A binder for the monooxygenase YcnE, from unclassified Methanosarcinaceae, faced a chemically mixed site. Aromatic and aliphatic side chains on helices and a strand lay among glutamates and arginines, so the task was to cover nonpolar surface without stranding charged groups or backbone amides away from water.

Target sequence: MFIVLAQFKIKPGTKDEFIRLAGPLVMGSRAEVGCLSYELFESTERENVLIIVEKWIDRAVFENHVATAHFEIFGKTAGPLLIEERDVRMYPAYEECQ

Starting design, a 126-residue nanobody: QVQLVESGGGLVQAGGSLRLSCAASGRTSRIKESGWFRQAQGKEREFVATITSKGGNTYYTNSVKGRFTISRDDATNTVYLQMNSLKPEDTAIYYCAAVPFLISGRPISEEQMLYWGQGTQVTVSS

Co-folded model of the target and the binder:
């Protein structure tokens, strides 16, 4: 399993626009082969901070994801709303056996 | 997809120099930042240096500043690490790494990289 945490710090007053722009990204990503989950969350403590929590079958599937149109369009359209570059952390992961 | 292949590793005496090369192939136009990590035996892989594709901005870990220089050649899709004044503590496997988005946050860590090479051994004898 390949876990991705993508955090966004957005300009004040842009949250509704950011969430609207993320809609096609979330829907398109969930439709990709090998997407296990793809969810956008808001921070309850830090205004204007959001995170996407992503689970992919493996690294190769995530490499295909970053080449998709919905990924590139979101980067272009949402980029102006960010106060800094997105913070993306990528973790190869294995579930513990029971 | 992007493939990274390192070369230029070897054995060198302390105070010597080596130049590492990382040749990228595949969807190389998507690379936004690339660079070098290293792993000494029994240790975690650590950041060494990166360079951005646009603007050529460079970043170094403190222990190599003034001794190592990262550079790039767009015509050949190759990133270089010039290592001067080598010390025994520079002994490690050196990995090329790259990512198709700009990196936020410093210091740079390995979980920020998507593409990895196989590594090249650098051994510095005392």
């Amino acid at each position: 399993m390949f876990i991705v945490l993508a955090q966004f710090k957005i300009k004040p007053g842009t949250k509704d626009e950011f969430i609207r722009l993320a809609g096609p990204l979330v829907m398109g990503s969930r439709a990709e082969v090998g997407c296990l989950s793809y969810e956008l969350f808001e921070s309850t403590e830090r205004e204007n901070v959001l995170i996407i929590v992503e689970k992919w079958i493996d690294r190769a599937v995530f490499e295909n994801h970053v080449a998709t149109a919905h990924f590139e369009i979101f980067g272009k359209t949402a980029g102006p709303l960010l106060i800094e570059e997105r913070d993306v952390r990528m973790y190869p992961a294995y579930e513990e056996c029971q | 997809q992007v493939q990274l292949v390192e070369s230029g590793g070897g054995l060198v005496q302390a105070g010597g120099s080596l130049r590492l090369s990382c040749a990228a192939s595949g969807r190389t136009s998507r690379i936004k930042e690339s660079g070098w990590f290293r792993q000494a035996q029994g240790k975690e892989r650590e950041f060494v240096a990166t360079i951005t594709s646009k603007g050529g901005n460079t970043y170094y870990t403190n222990s190599v500043k003034g001794r190592f220089t990262i550079s790039r050649d767009d015509a050949t899709n190759t990133v270089y690490l010039q290592m001067n004044s080598l010390k025994p503590e520079d002994t490690a496997i050196y990995y090329c790494a790259a990512v198709p988005f700009l990196i936020s946050g410093r210091p740079i860590s390995e979980e920020q990289m998507l593409y990895w090479g196989q590594g090249t051994q650098v051994t510095v004898s005392s």

Residues are numbered sequentially along each chain, not by an antibody scheme. Every structure and binding outcome here came from computation, with nothing measured. The starting model bound mainly through its CDR3 loop, with help from CDR1. In each round, a script made substitutions in the best binder so far, the incumbent, and the variant was compared with it.

## Round 1: Gln112Met + Leu114Val

In CDR3, Gln112 rested against target Arg89. Leu114 touched target Phe2, Phe62, Glu63 and Met90, and its backbone hydrogen-bonded to Arg59. Computed binding went down sharply, and the starting design stayed. The variant had no reliable pose. Valine is shorter than leucine and branches next to the backbone, so it may have fitted poorly, but either substitution could have been responsible.

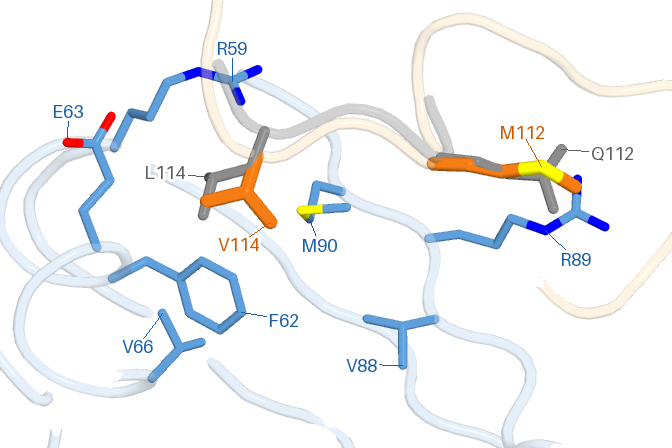
Leu114Val and Gln112Met near target Phe62, Arg89 and Met90, with old side chains gray, new ones orange and target residues blue. Dashes in these pictures mark polar contacts in a single prediction; only those that persist from model to model count as bonds in the text.

## Round 2: Phe101Trp

Phe101, in CDR3, lay against target Phe71, Val88 and Met90. The substitution was predicted to be beneficial and gave a new incumbent. Tryptophan kept those partners and also reached Phe62 and Val66, suggesting that its larger ring filled the hydrophobic pocket between helix and strand more completely.

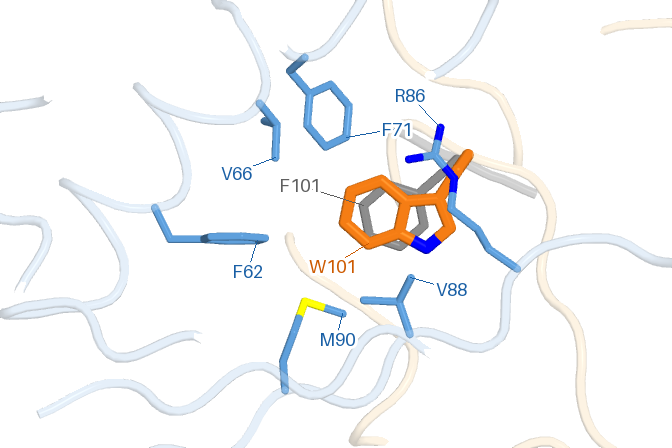
Phe101Trp among target Phe62, Val66, Phe71, Val88 and Met90.

## Round 3: Leu102Asn + Gly105Ser + Leu114Ile + Tyr115Phe

Within CDR3, Leu102 touched target Glu85, Gly105 grazed Asp87 and Arg89, Leu114 covered Phe62, Glu63 and Met90, and Tyr115 leaned on Glu63. The combination was computed to be strongly unfavorable and was dropped. Asn102 still met Glu85 and Ser105 brushed Arg89, but Ile114 retained only Phe62 and Phe115 merely skimmed Val66. Binder Ser104 also lost its hold on Glu85. This thinner packing probably outweighed new CDR1 contacts, though no single cause was isolated.

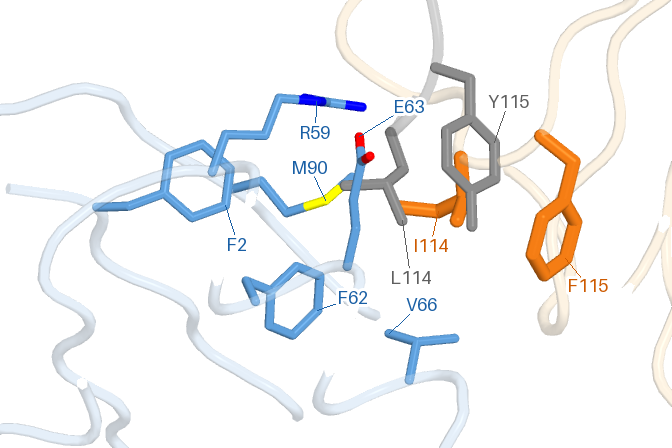
Leu114Ile and Tyr115Phe near target Phe62, Glu63, Val66 and Met90.

## Round 4: Arg106Ser

Arg106 sat in CDR3 without any lasting contact with the target. Computed binding fell, so arginine stayed. Serine made no contact either, leaving the result unexplained by the interface. Long-range attraction to the acidic target was one possibility.

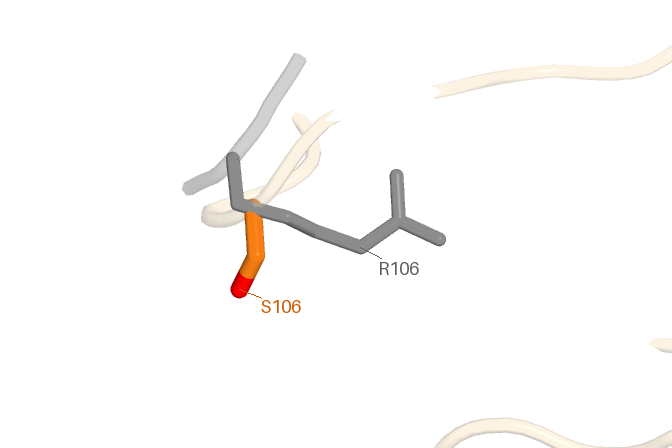
Arg106Ser, with no target residue close enough to be drawn.

## Round 5: Leu102Ile

Leu102 lay against Glu85 in a target loop. The exchange was predicted to be neutral and was not kept. Isoleucine preserved that contact and added backbone hydrogen bonds with target Arg86 and Val88, while binder Leu114 reached Val66. Extra contacts in a model evidently did not guarantee a computed gain.

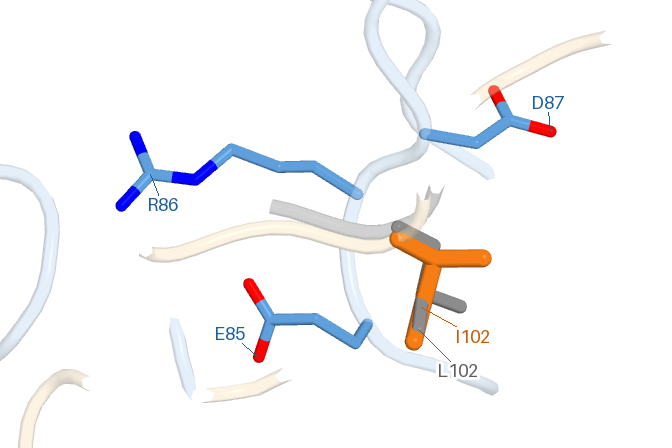
Leu102Ile near target Glu85, Arg86 and Asp87, with the old binder laid onto the new pose.

## Round 6: Arg27Glu + Pro100Arg + Leu102Ile + Met113Trp

Arg27 of CDR1 grazed target Ala67. In CDR3, Pro100 touched target Val66, Leu102 touched Glu85, and Met113 skimmed Arg59 and Met90. The set was predicted to be highly deleterious, and the incumbent stood.

The pose shifted. Arg100 formed a salt bridge with target Glu72, Ile102 paired with the backbone of Arg86 and Val88, and the Trp113 backbone bonded to Arg59. However, Glu27 came close to the like-charged Glu72, and binder Trp101 lost Phe71. Repulsion and poorer pocket filling plausibly cost more than the new bonds supplied.

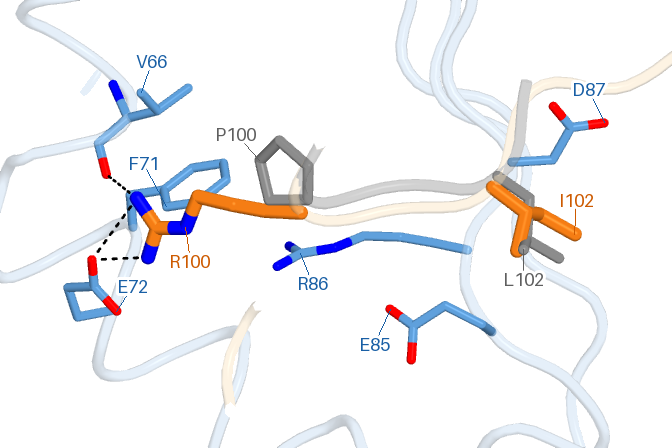
Leu102Ile and Pro100Arg near target Val66, Glu72 and Glu85, with the old binder laid onto the new pose.

## Round 7: Gln112Met + Leu114Ile

Gln112 bordered target Arg89, while Leu114 met Phe62, Glu63 and Met90 and bonded through its backbone to Arg59. Computed binding dropped steeply, and neither substitution was kept. Met112 still touched Arg89, Ile114 covered leucine's packing partners plus Val66, and the backbone bond to Arg59 passed to binder Met113. These modest differences did not explain so large a loss.

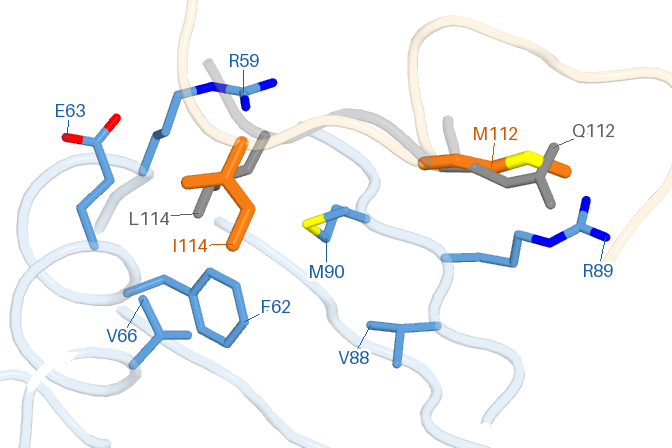
Leu114Ile and Gln112Met near target Arg59, Phe62, Arg89 and Met90.

## Round 8: Ser104Pro + Ser109Thr

In CDR3, Ser104 touched target Glu85 and Asp87 and hydrogen-bonded to the Glu85 backbone. Ser109 hydrogen-bonded to target Arg89. This pair was computed to be favorable and entered the incumbent. Pro104 gave up the hydrogen bond but nestled along Glu85, Arg86 and Asp87, and Thr109 kept the bond to Arg89. Proline may have stiffened the loop in a suitable shape, although its contribution could not be separated from threonine's.

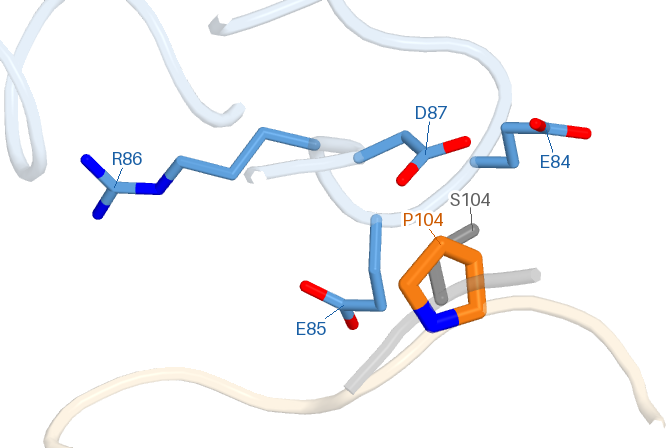
Ser104Pro beside target Glu84, Glu85, Arg86 and Asp87.

## Round 9: Leu114Tyr + Tyr115Gly

Leu114 now sat against target Phe62, Glu63, Val66 and Met90, with Tyr115 also on Glu63. The predicted effect was severely deleterious, so both residues stayed. No trustworthy pose emerged. Tyrosine may have been too bulky for leucine's place, while glycine removed a packing side chain and could have loosened the loop.

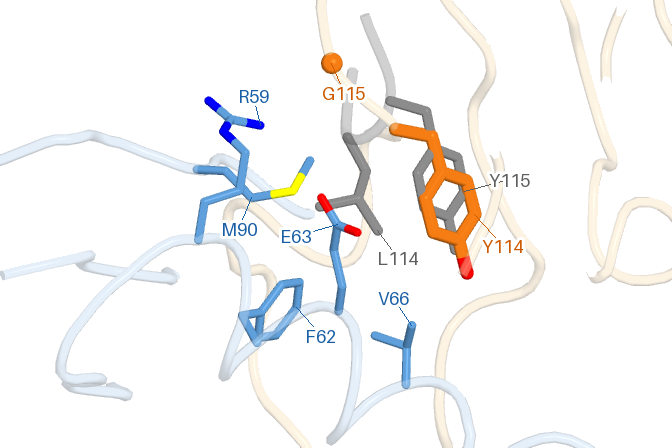
Leu114Tyr and Tyr115Gly near target Phe62, Glu63 and Met90, with the variant laid onto the earlier pose.

## Round 10: Arg30His + Trp101Ile + Gln112Leu + Leu114Ile

Arg30 of CDR1 touched target Ala67 and formed a salt bridge with Glu72. Trp101 filled the hydrophobic pocket, Gln112 met target Arg89, and Leu114 lay by Phe62 and Met90. Computed binding went far down, and the variant was discarded. Its placement on the target was uncertain. Altering both large hydrophobic contacts at once was a likely cause, but the effects could not be untangled.

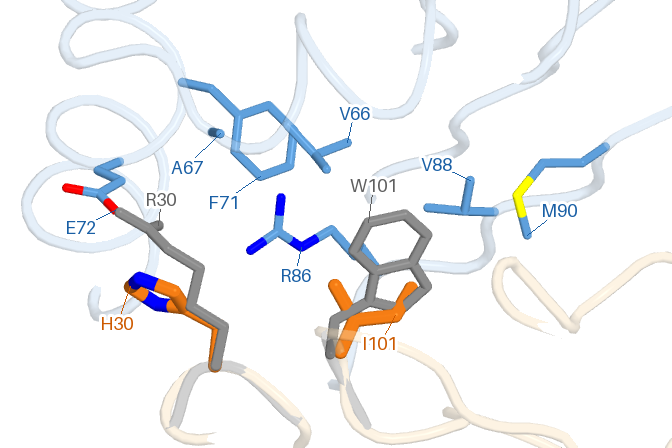
Trp101Ile and Arg30His near target Phe71, Glu72, Val88 and Met90, with the variant laid onto the earlier pose.

## Round 11: Leu114Thr

Leu114, with its side chain on target Phe62, Glu63, Val66 and Met90 and its backbone bonded to Arg59, was changed alone. Threonine was computed to be very unfavorable, and leucine remained. Again the binder found no convincing pose. This isolated position 114 as sensitive: a short, polar side chain branched near the backbone probably could not reproduce leucine's fit.

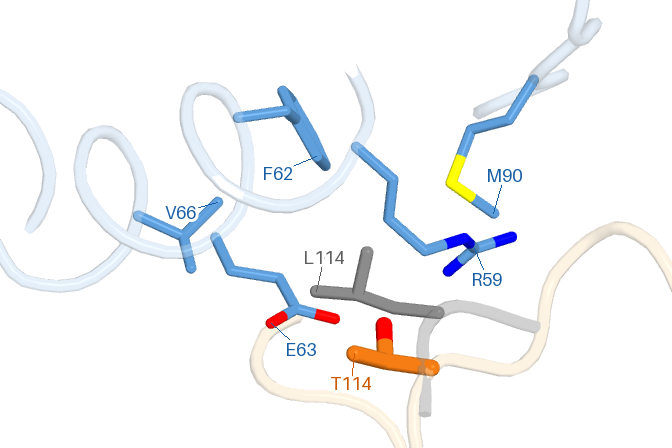
Leu114Thr near target Arg59, Phe62, Glu63, Val66 and Met90.

## Round 12: Trp101Tyr + Leu102Ile

Trp101 contacted target Phe62, Val66, Phe71, Val88 and Met90, and Leu102 contacted Glu85. A large fall in computed binding left the incumbent in place. Tyr101 kept Phe71 and Val88 and reached Arg86, but lost Phe62, Val66 and Met90. Ile102 stayed on Glu85. Since Leu102Ile alone had been predicted neutral in an earlier design, tyrosine was the likelier cause, perhaps because its smaller ring and polar hydroxyl suited the pocket poorly.

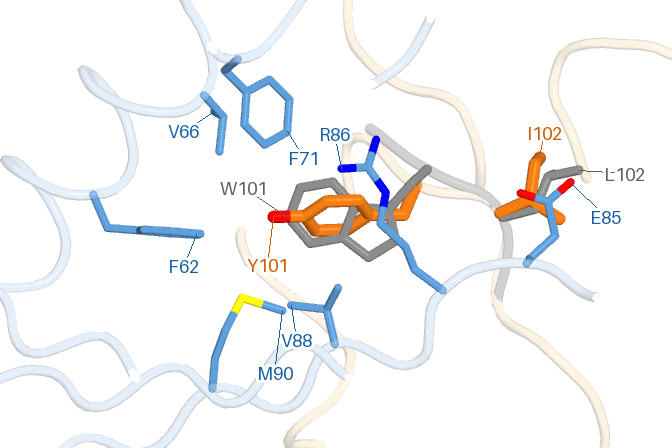
Trp101Tyr and Leu102Ile near target Phe62, Phe71, Glu85, Arg86 and Met90.

## Round 13: Arg30Lys + Leu114Ile

Arg30 met target Ala67 and Glu72, while Leu114 occupied its patch around Phe62 and Met90. Together the substitutions were predicted to be strongly deleterious and were set aside. The model offered no dependable pose. Lysine preserved the positive charge, and every variant with Ile114 had fared badly, which suggested that leucine's shape mattered, although isoleucine was never tried alone.

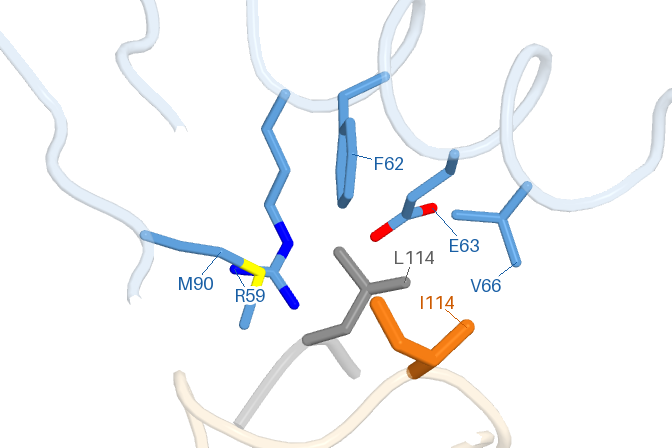
Leu114Ile near target Arg59, Phe62, Glu63, Val66 and Met90.

## Round 14: Glu111Trp

Glu111 of CDR3 lay against target Arg89 and Tyr91, formed a salt bridge with Arg89, and hydrogen-bonded backbone to backbone with Met90. Computed binding declined drastically, and tryptophan was not adopted. The binder shifted, placing Trp111 on target Gly75 and Lys76 and breaking the bond from binder Thr109 to Arg89. The bulky ring probably could not fit beside the strand while the backbones stayed paired.

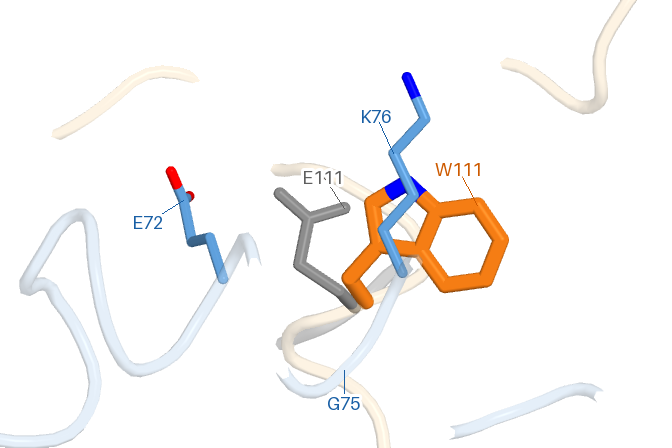
Glu111Trp near target Glu72, Gly75 and Lys76, with the old binder laid onto the new pose.

## Round 15: Arg30Asn

Arg30 rested on target Ala67 and paired with Glu72. Computed binding was essentially unchanged, and the incumbent was retained. Asn30 only brushed Glu72, so this salt bridge seemed dispensable, as exposed ion pairs competing with water often are.

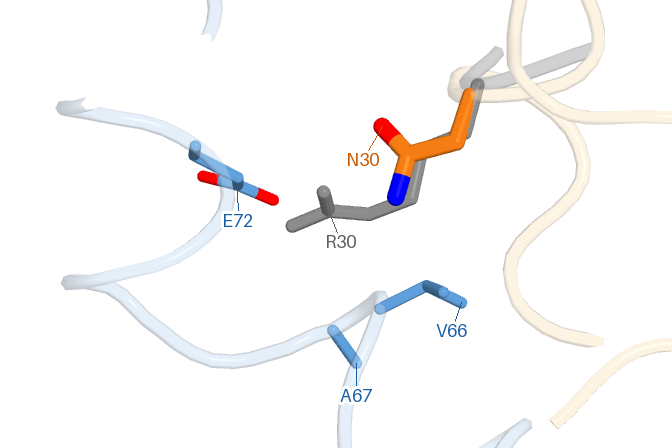
Arg30Asn near target Val66, Ala67 and Glu72.

## Round 16: Arg30Ala + Glu110Asp + Glu111Asn + Met113Phe

Arg30 contacted target Ala67 and Glu72, and Glu110 of CDR3 had no stable partner. Glu111 engaged target Arg89, Met90 and Tyr91, while Met113 grazed Arg59 and Met90. Computed binding went up, and all four substitutions were carried forward.

Ala30 and Asp110 made no lasting contacts, and Phe113 stayed peripheral. Asn111 lost the salt bridge but kept the packing and backbone pairing, adding a hydrogen bond to target Tyr91. Meanwhile, binder Arg27 took over Ala67 and Glu72. These replacement interactions may have helped, but no substitution could be credited individually.

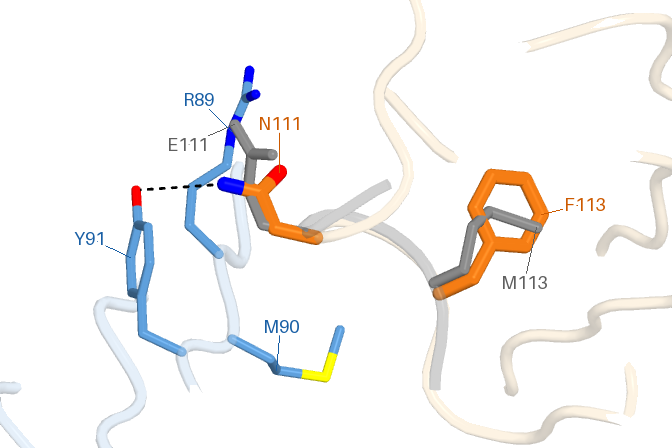
Glu111Asn and Met113Phe near target Arg89, Met90 and Tyr91.

## The resulting design

The best design overall came from round 16: QVQLVESGGGLVQAGGSLRLSCAASGRTSAIKESGWFRQAQGKEREFVATITSKGGNTYYTNSVKGRFTISRDDATNTVYLQMNSLKPEDTAIYYCAAVPWLIPGRPITDNQFLYWGQGTQVTVSS

It carried Arg30Ala + Phe101Trp + Ser104Pro + Ser109Thr + Glu110Asp + Glu111Asn + Met113Phe. Its predicted binding was far better than the starting design's, and its interface was modelled with confidence.

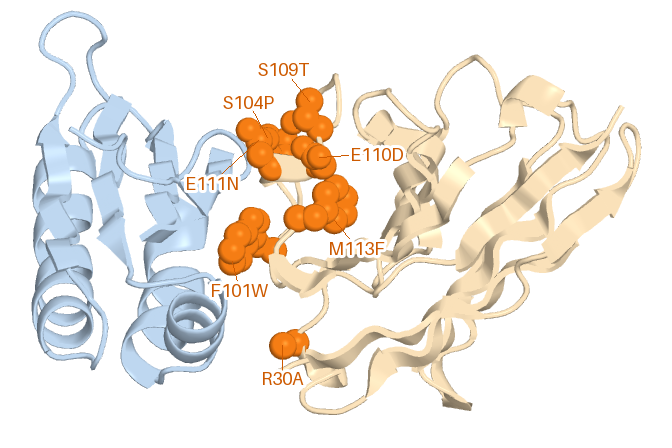
The final complex, with the target pale blue, the binder pale orange and side chains that differ from the start as orange spheres.

## What this target wanted

The predictions favored two hydrophobic anchors on the binder. Tryptophan at 101 spanned target Phe62, Val66, Phe71, Val88 and Met90, and leucine at 114 covered the adjoining patch. Every variant replacing that leucine had much poorer computed binding, even with its isomer isoleucine.

Along the target strand, the models favored a modestly sized polar residue at binder position 111 that preserved backbone pairing with Met90, supported by a hydroxyl at 109 for Arg89. Leucine or isoleucine at 102 and proline at 104 suited the loop around target Glu85. Arginine at 106 was preferred to serine despite making no steady contact, whereas the salt bridges from positions 30 and 111 were replaceable.

The predictions argued against smaller or more polar anchors, a bulky ring at 111 and, more tentatively, a negative charge beside target Glu72.